# Nanobody variants against the RGS domain of rat RGS18

The nanobody covers a surface of helices and loops on the RGS domain of rat Regulator of G-protein signaling 18, where aromatic side chains lie among acidic and polar ones. All structures and outcomes here come from prediction, not measurement, and real binding may differ.

Target sequence: SFDKLLSHRDGVDAFTRFLKTEFSEENIEFWVACEDFKKCTEPQQLILKAKSIYEKFIKNDAPKEVNLDFHTKEVITKSIAQPTLHSFDAAQSRVCQLMEHDSYKRFLKSEIYLHLI

Starting nanobody: QVQLQESGGGLVQPGGSLRLSCAASGFFSKDIMSSWVRQAPGEGREWVSYIRKREDETYYADSVKGRFTIARDNVKNTLYLLMDSLKSDDTAVYYCARKFREPLSDGRFRFKVVWGQGTQVTVSS

Predicted complex (target, then binder):
Amino acid sequence: SFDKLLSHRDGVDAFTRFLKTEFSEENIEFWVACEDFKKCTEPQQLILKAKSIYEKFIKNDAPKEVNLDFHTKEVITKSIAQPTLHSFDAAQSRVCQLMEHDSYKRFLKSEIYLHLI
Amino acid sequence: QVQLQESGGGLVQPGGSLRLSCAASGFFSKDIMSSWVRQAPGEGREWVSYIRKREDETYYADSVKGRFTIARDNVKNTLYLLMDSLKSDDTAVYYCARKFREPLSDGRFRFKVVWGQGTQVTVSS
């Protein structure tokens, strides 16, 4: 399953390599950054990590901008100065669903996946 | 509309060098990624290299690492692929492809990929 793939480092690495062949690796990179963000226990580190994620993936014209609607982005923008561990949950879920319902299906047929199993 | 035109292909001996160019014409939002893809006779398309605009991050297939260099000239709106130490296995039609985004009313994007017509590279003794 997609959830099991993402639970293994080798699975995430293989899927990342696949998404690079489709020019869409920002999606998995964002997902991974959000997982790392949720492990943060230091408040000052949380603020820094949130800013980093925002600048790389969320901000308009960000270098690896993920495909989110205005409302989802606005919620993040308003929370970035005082983030919580949940600040990116909605965005992470939407990006995860995009990958599962599209890219993952093609990945399962790819040479990269066949060599993984 | 946006059109991509490759040039610089040709016949070269093993060990030789070529520089491919991809010029863009027409109106487009700035692209988010530019790439070279090749297709050998009877085979599927294989990505060769790409560059992401904002970070200038470059990626190469293992088969071309150390021999090929991707570059972009933003003033000329042109993408290059410098190919050194060419091998017979590099024989293929080389296409440039550029990924653009078109904004939607809700803030999401529709992604468009535009392909060129291709330029033939033949490496033979």
């Amino acid at each position: 399953s997609f959830d099991k793939l993402l639970s293994h480092r080798d699975g995430v690495d293989a899927f990342t390599r696949f998404l690079k062949t489709e020019f869409s690796e920002e999606n998995i990179e964002f997902w991974v950054a959000c997982e790392d963000f949720k492990k943060c226990t230091e408040p000052q580190q949380l603020i820094l990590k949130a800013k980093s994620i925002y600048e790389k993936f969320i901000k308009n014209d960000a270098p690896k901008e993920v495909n989110l609607d205005f409302h989802t982005k606005e919620v993040i923008t308003k929370s970035i100065a005082q983030p919580t561990l949940h600040s990116f949950d909605a965005a992470q879920s939407r990006v995860c669903q995009l990958m599962e319902h599209d890219s993952y299906k093609r990945f399962l047929k790819s040479e990269i996946y066949l060599h993984l199993i | 509309q946006v059109q991509l035109q490759e040039s610089g292909g040709g016949l070269v001996q093993p060990g030789g060098s070529l520089r491919l160019s991809c010029a863009a014409s027409g109106f487009f939002s700035k692209d988010i990624m530019s790439s070279w893809v090749r297709q050998a006779p009877g085979e599927g398309r294989e990505w060769v290299s790409y560059i992401r605009k904002r970070e200038d991050e470059t990626y190469y297939a293992d088969s071309v690492k150390g021999r090929f260099t991707i570059a972009r000239d933003n003033v000329k709106n042109t993408l290059y692929l410098l190919m050194d130490s060419l091998k017979s296995d590099d024989t293929a039609v080389y296409y440039c492809a550029r990924k653009f985004r078109e904004p939607l009313s809700d803030g999401r994007f529709r992604f468009k990929v535009v392909w060129g017509q291709g330029t033939q590279v033949t490496v033979s003794s």

Numbering runs sequentially along each chain and follows no antibody scheme. The site consists mainly of target K20 to E26 and D61 to F70. Every substitution is in the binder, and each design is built on and compared with the best so far, the incumbent.

1. What follows from M to L at position 33 and K to F at position 112? Computed binding goes up, and this design becomes the incumbent. In CDR1, leucine rests against target F23 as methionine does, keeping a hydrophobic partner for the ring. Position 112 in CDR3 has no lasting contact either way, and binder F109 loses its packing on target E65 and N67. The contacts do not explain the gain.

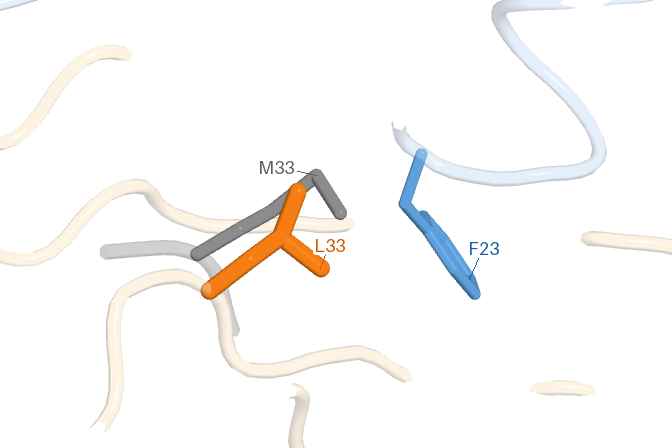
M to L at position 33 beside target F23, with the old side chain gray, the new one orange and the target blue. Each close-up shows one of several predicted models, with close polar atoms joined by dashes; the description keeps to bonds found in a majority of the models.

2. How does the binder fare with K to L at position 99 and R to Y at position 101? It scores far below the incumbent and cannot be placed reliably on the target. In the incumbent's CDR3, K99 hydrogen-bonds to the backbone of target F23, and R101 forms salt bridges with target D61 and E65. Removing both positive charges probably suits this acidic surface poorly.

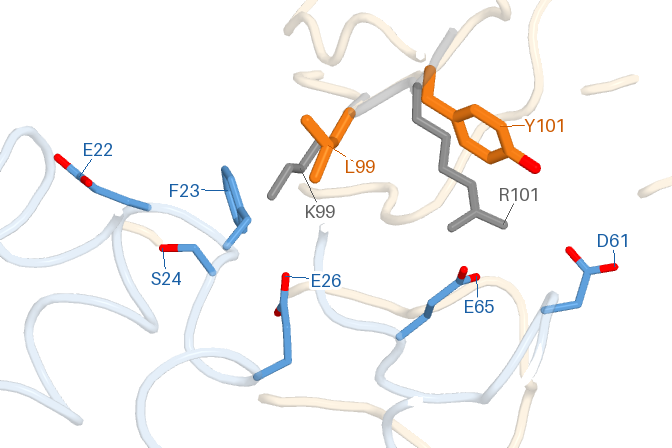
K to L at position 99 and R to Y at position 101, overlaid on the incumbent's pose near target F23, E26, D61 and E65.

3. What about Y to Q at position 50, S to P at position 105 and F to H at position 109? This design is predicted to bind far better and takes over as incumbent. Position 50 in CDR2 still hydrogen-bonds to target E25. In CDR3, position 105 still grazes target F70, and the backbone at 109 still bonds to target N67. Elsewhere, binder V37, W47 and R52 gain contacts with target F23, K20 and the P63 backbone, respectively, while binder R54 loses its bond to target D61. A better overall fit may be responsible, but no single substitution can be credited.

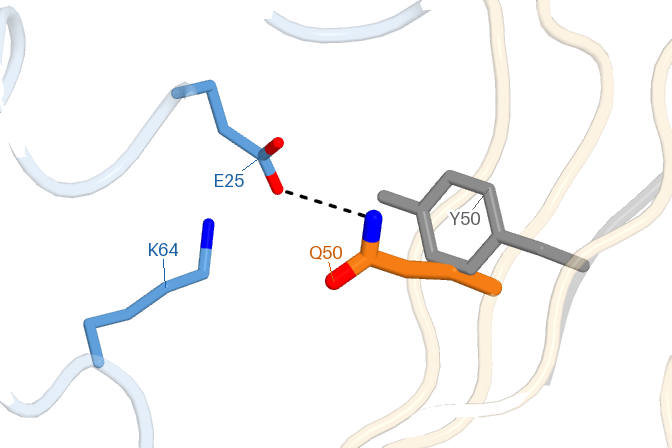
Y to Q at position 50, with target E25 and K64.

4. What do R to G at position 54 and R to N at position 108 do? Computed binding goes down, so the incumbent stays. In CDR3, R108 lies along target N67, L68 and D69, whereas the shorter asparagine bonds to the backbone of target F70. Binder D106 and H109 lose their backbone bonds to this loop, suggesting a disturbed pairing. Neither residue at 54, in CDR2, holds a steady contact.

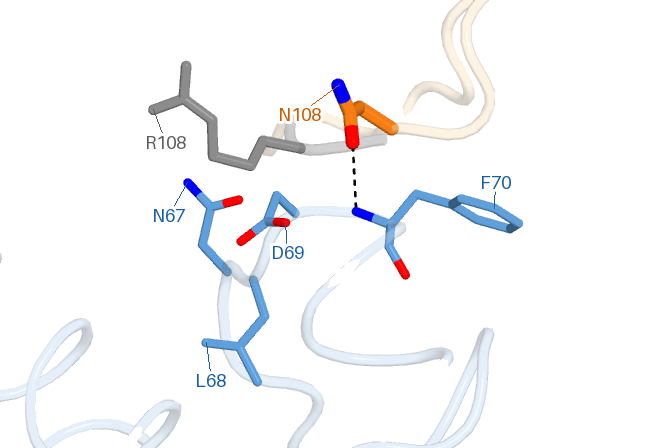
R to N at position 108, with target N67 through F70.

5. What happens with L to D at position 33 and R to Y at position 108? The pair is predicted to be very damaging and is dropped. Tyrosine keeps arginine's packing and adds a hydrogen bond to target R94. Aspartate, however, gives up leucine's contact with target F23, which binder V37 also loses. A charge beside that hydrophobic ring is a plausible cause, though it is not tested alone.

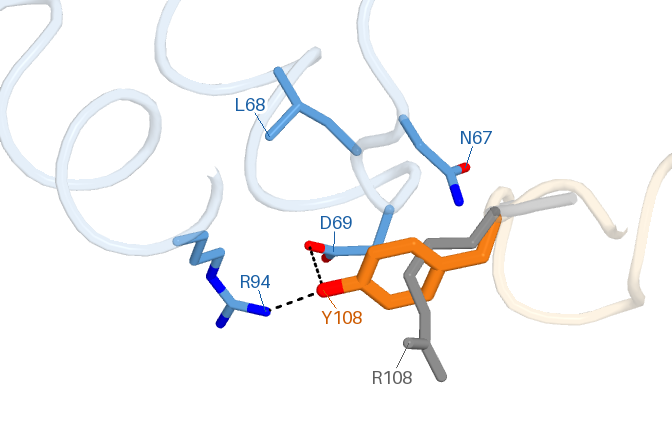
R to Y at position 108, with target N67, L68, D69 and R94.

6. How do E to F at position 57 and R to V at position 108 compare? They score below the incumbent. Position 57 in CDR2 sits against target P63 with either side chain. Valine at 108 reaches target D69 but no longer N67 or L68, perhaps because it is too short to span the loop.

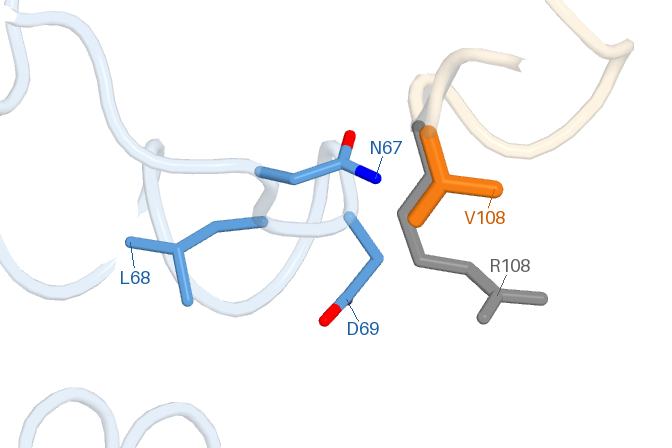
R to V at position 108, with target N67, L68 and D69.

7. What comes of D to E at position 106 and F to G at position 111? Computed binding falls sharply, and no dependable arrangement of the complex emerges. In the incumbent's CDR3, D106 lies against target D69 and pairs backbone to backbone with target F70, while binder F111 covers target N67. Glycine removes that ring and may loosen CDR3, though the longer glutamate could also contribute.

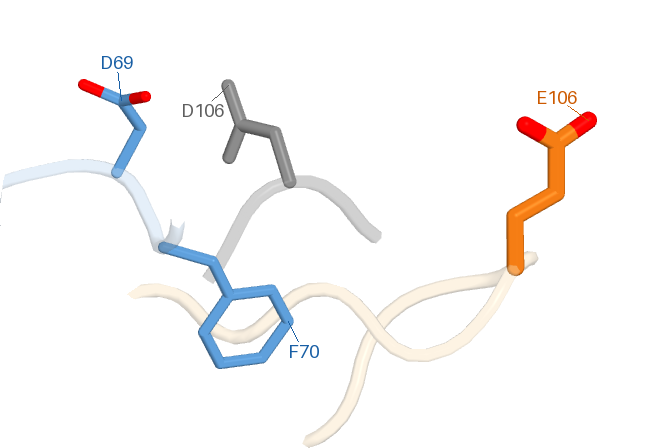
D to E at position 106, overlaid on the incumbent's pose near target D69 and F70.

8. What is the effect of Q to K at position 50 and G to I at position 107? The design is predicted to bind far worse, and its placement is uncertain. The incumbent's Q50 hydrogen-bonds to target E25, and its G107 in CDR3 skims target L68, D69 and F70. Isoleucine may crowd that loop, and lysine may sit badly near binder R52.

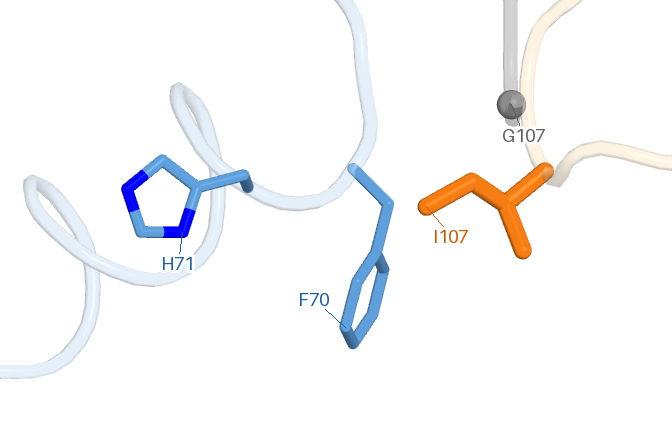
G to I at position 107, with target F70 and H71.

9. Where do R to H at position 54 and V to M at position 113 leave the design? Far below the incumbent. Histidine gains packing on target D61 and P63 and bonds to the D61 backbone. In CDR3, though, methionine loses valine's contact with target F23, and binder W47, Q50 and R52 also lose contacts. New contacts at one position apparently need not repay losses elsewhere.

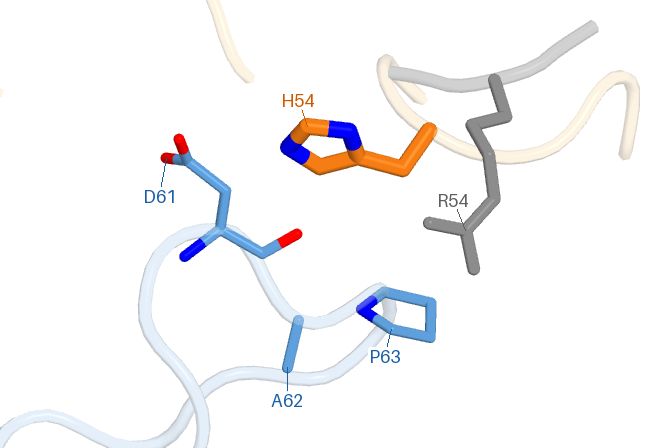
R to H at position 54, with target D61, A62 and P63.

10. What about R to M at position 54 with H to Q at position 109? Computed binding drops steeply. Glutamine keeps the backbone bond to target N67 and adds a hydrogen bond to target E65, while methionine only brushes target D61. Binder K53 loses its salt bridge to D61, and binder E57 and D106 lose packing, so the cost may be indirect.

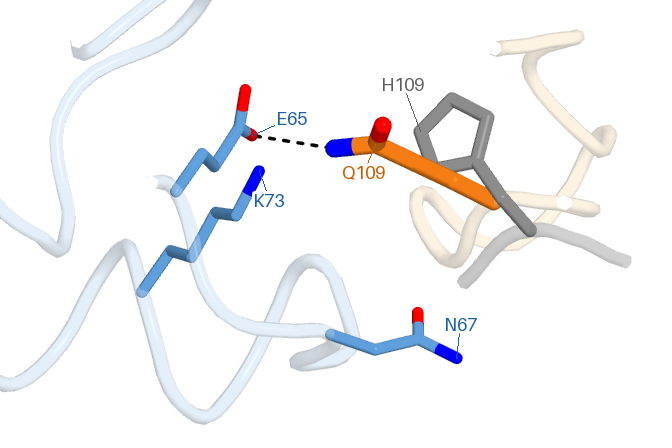
H to Q at position 109, with target E65, N67 and K73.

11. What follows from E to V at position 102 and H to F at position 109? The pair is predicted to be advantageous and is carried forward. The backbone bond from 109 to target N67 persists, position 102 in CDR3 has no stable contact before or after, and framework W47 gains packing on target T21. Removing a negative charge near an acidic target may help, but the contacts leave the cause open.

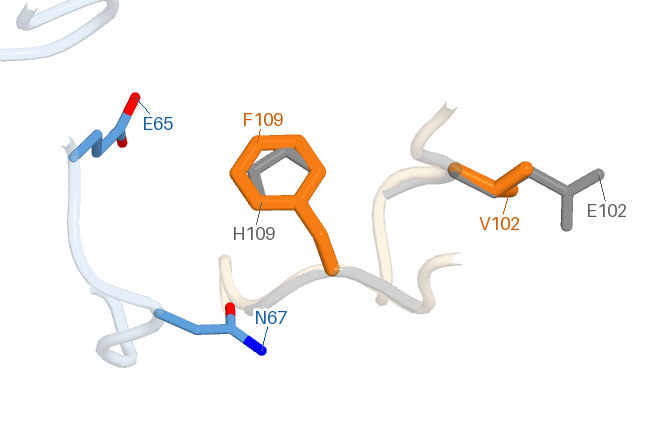
E to V at position 102 and H to F at position 109, with target E65 and N67.

12. How does the binder fare with R to A at position 54 and D to G at position 106? It scores below the new incumbent. Glycine preserves the backbone bond to target F70 but has no side chain to rest on target D69. Alanine lightly touches target D61 through P63, and binder K53 again loses its salt bridge. Either loss could matter.

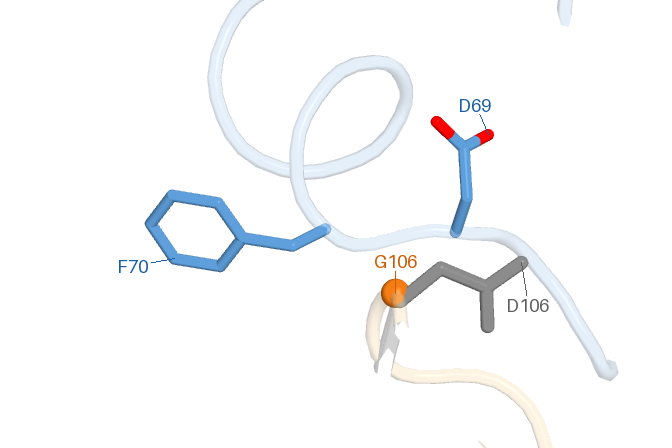
D to G at position 106, with target D69 and F70.

13. What happens with P to N at position 105, D to G at position 106 and F to L at position 111? Together they are predicted to be very damaging. These positions lose, respectively, a light touch on target F70 and packing on target D69 and N67, although the backbone bond at 106 survives. Removing proline while adding glycine may also make CDR3 too flexible.

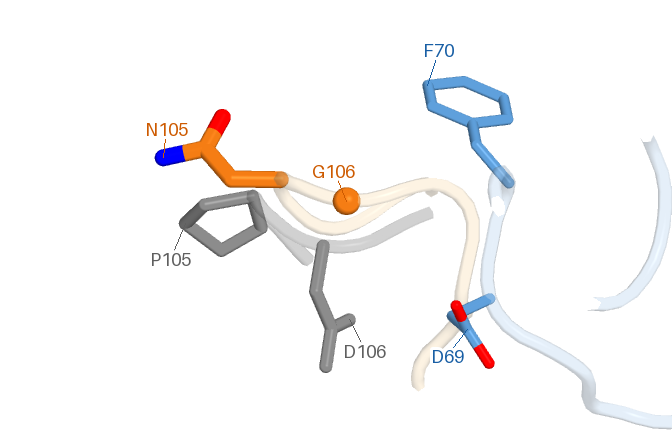
P to N at position 105 and D to G at position 106, with target D69 and F70.

14. What do D to G at position 106 and R to N at position 108 do together? The design is predicted to bind worse. Asparagine again bonds to the backbone of target F70, which glycine now merely grazes. Both positions give up their packing along target N67 to D69, and the new bond seems a poor replacement.

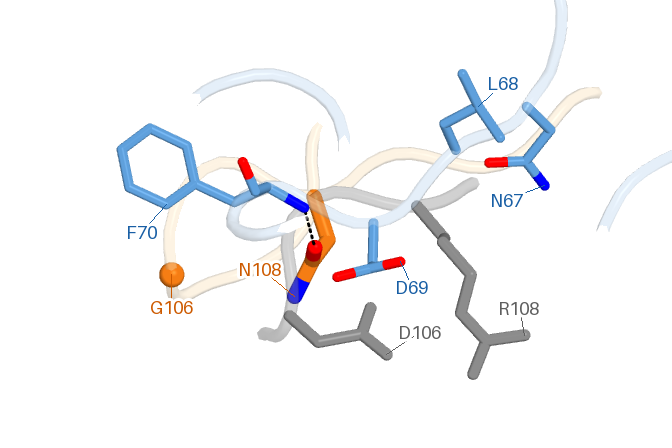
D to G at position 106 and R to N at position 108, with target N67 through F70.

15. What comes of R to S at position 108 and F to V at position 111? Computed binding goes down. Serine scarcely reaches target N67, L68 and D69, and valine loses the ring's contact with N67. Binder F109 picks up packing on N67, apparently too little to make up for the smaller side chains.

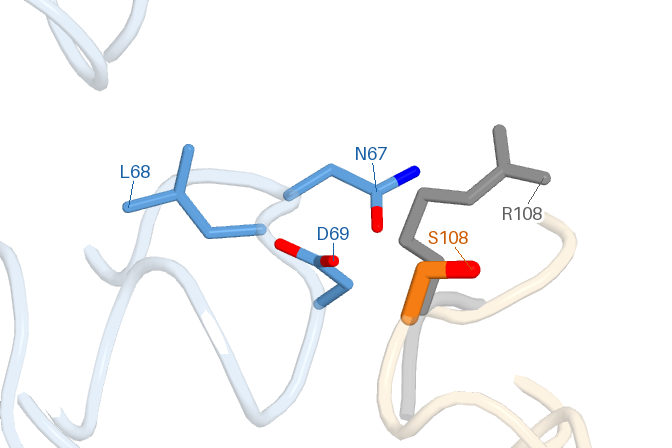
R to S at position 108, with target N67, L68 and D69.

Design 11 is the best overall and is predicted to bind far better than the start, with a confidently modelled interface. It differs from the start by L33, Q50, V102, P105 and F112.

Its sequence: QVQLQESGGGLVQPGGSLRLSCAASGFFSKDILSSWVRQAPGEGREWVSQIRKREDETYYADSVKGRFTIARDNVKNTLYLLMDSLKSDDTAVYYCARKFRVPLPDGRFRFFVVWGQGTQVTVSS

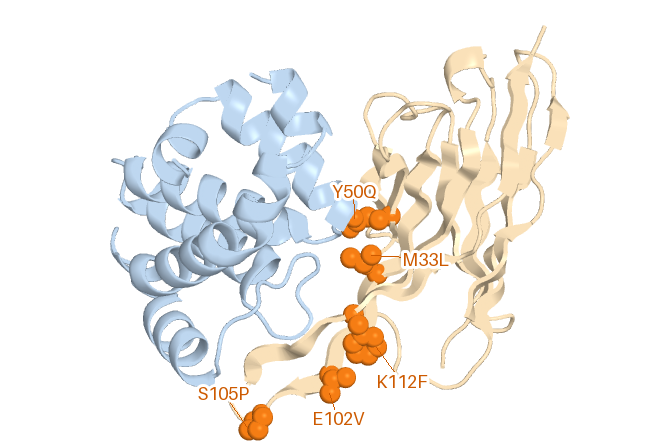
The final complex, with the target pale blue, the binder pale orange and side chains that differ from the start as orange spheres.

The predictions favor a largely hydrophobic cradle for target F23, built from binder L33, S35, V37, A97, V113 and W115, with binder W47 against target K20 and T21. They favor positive charges at binder R52, K53, K99 and R101 facing target E25, E26, D61 and E65, and a neutral hydrogen-bonding side chain at position 50. Along target N67 to F70, they favor a CDR3 that bonds through its backbone at 106 and 109 and packs through D106, a long R108 and an aromatic F111.

Because the substitutions come in groups, the cautions are inferences. The predictions argue against a negative charge at binder position 33, losing the positive charges at 99 and 101, bulk at 107, and smaller side chains at 106, 108 or 111. They also favor keeping binder R54: it has no steady contact in the best design, yet every design that replaces it scores lower.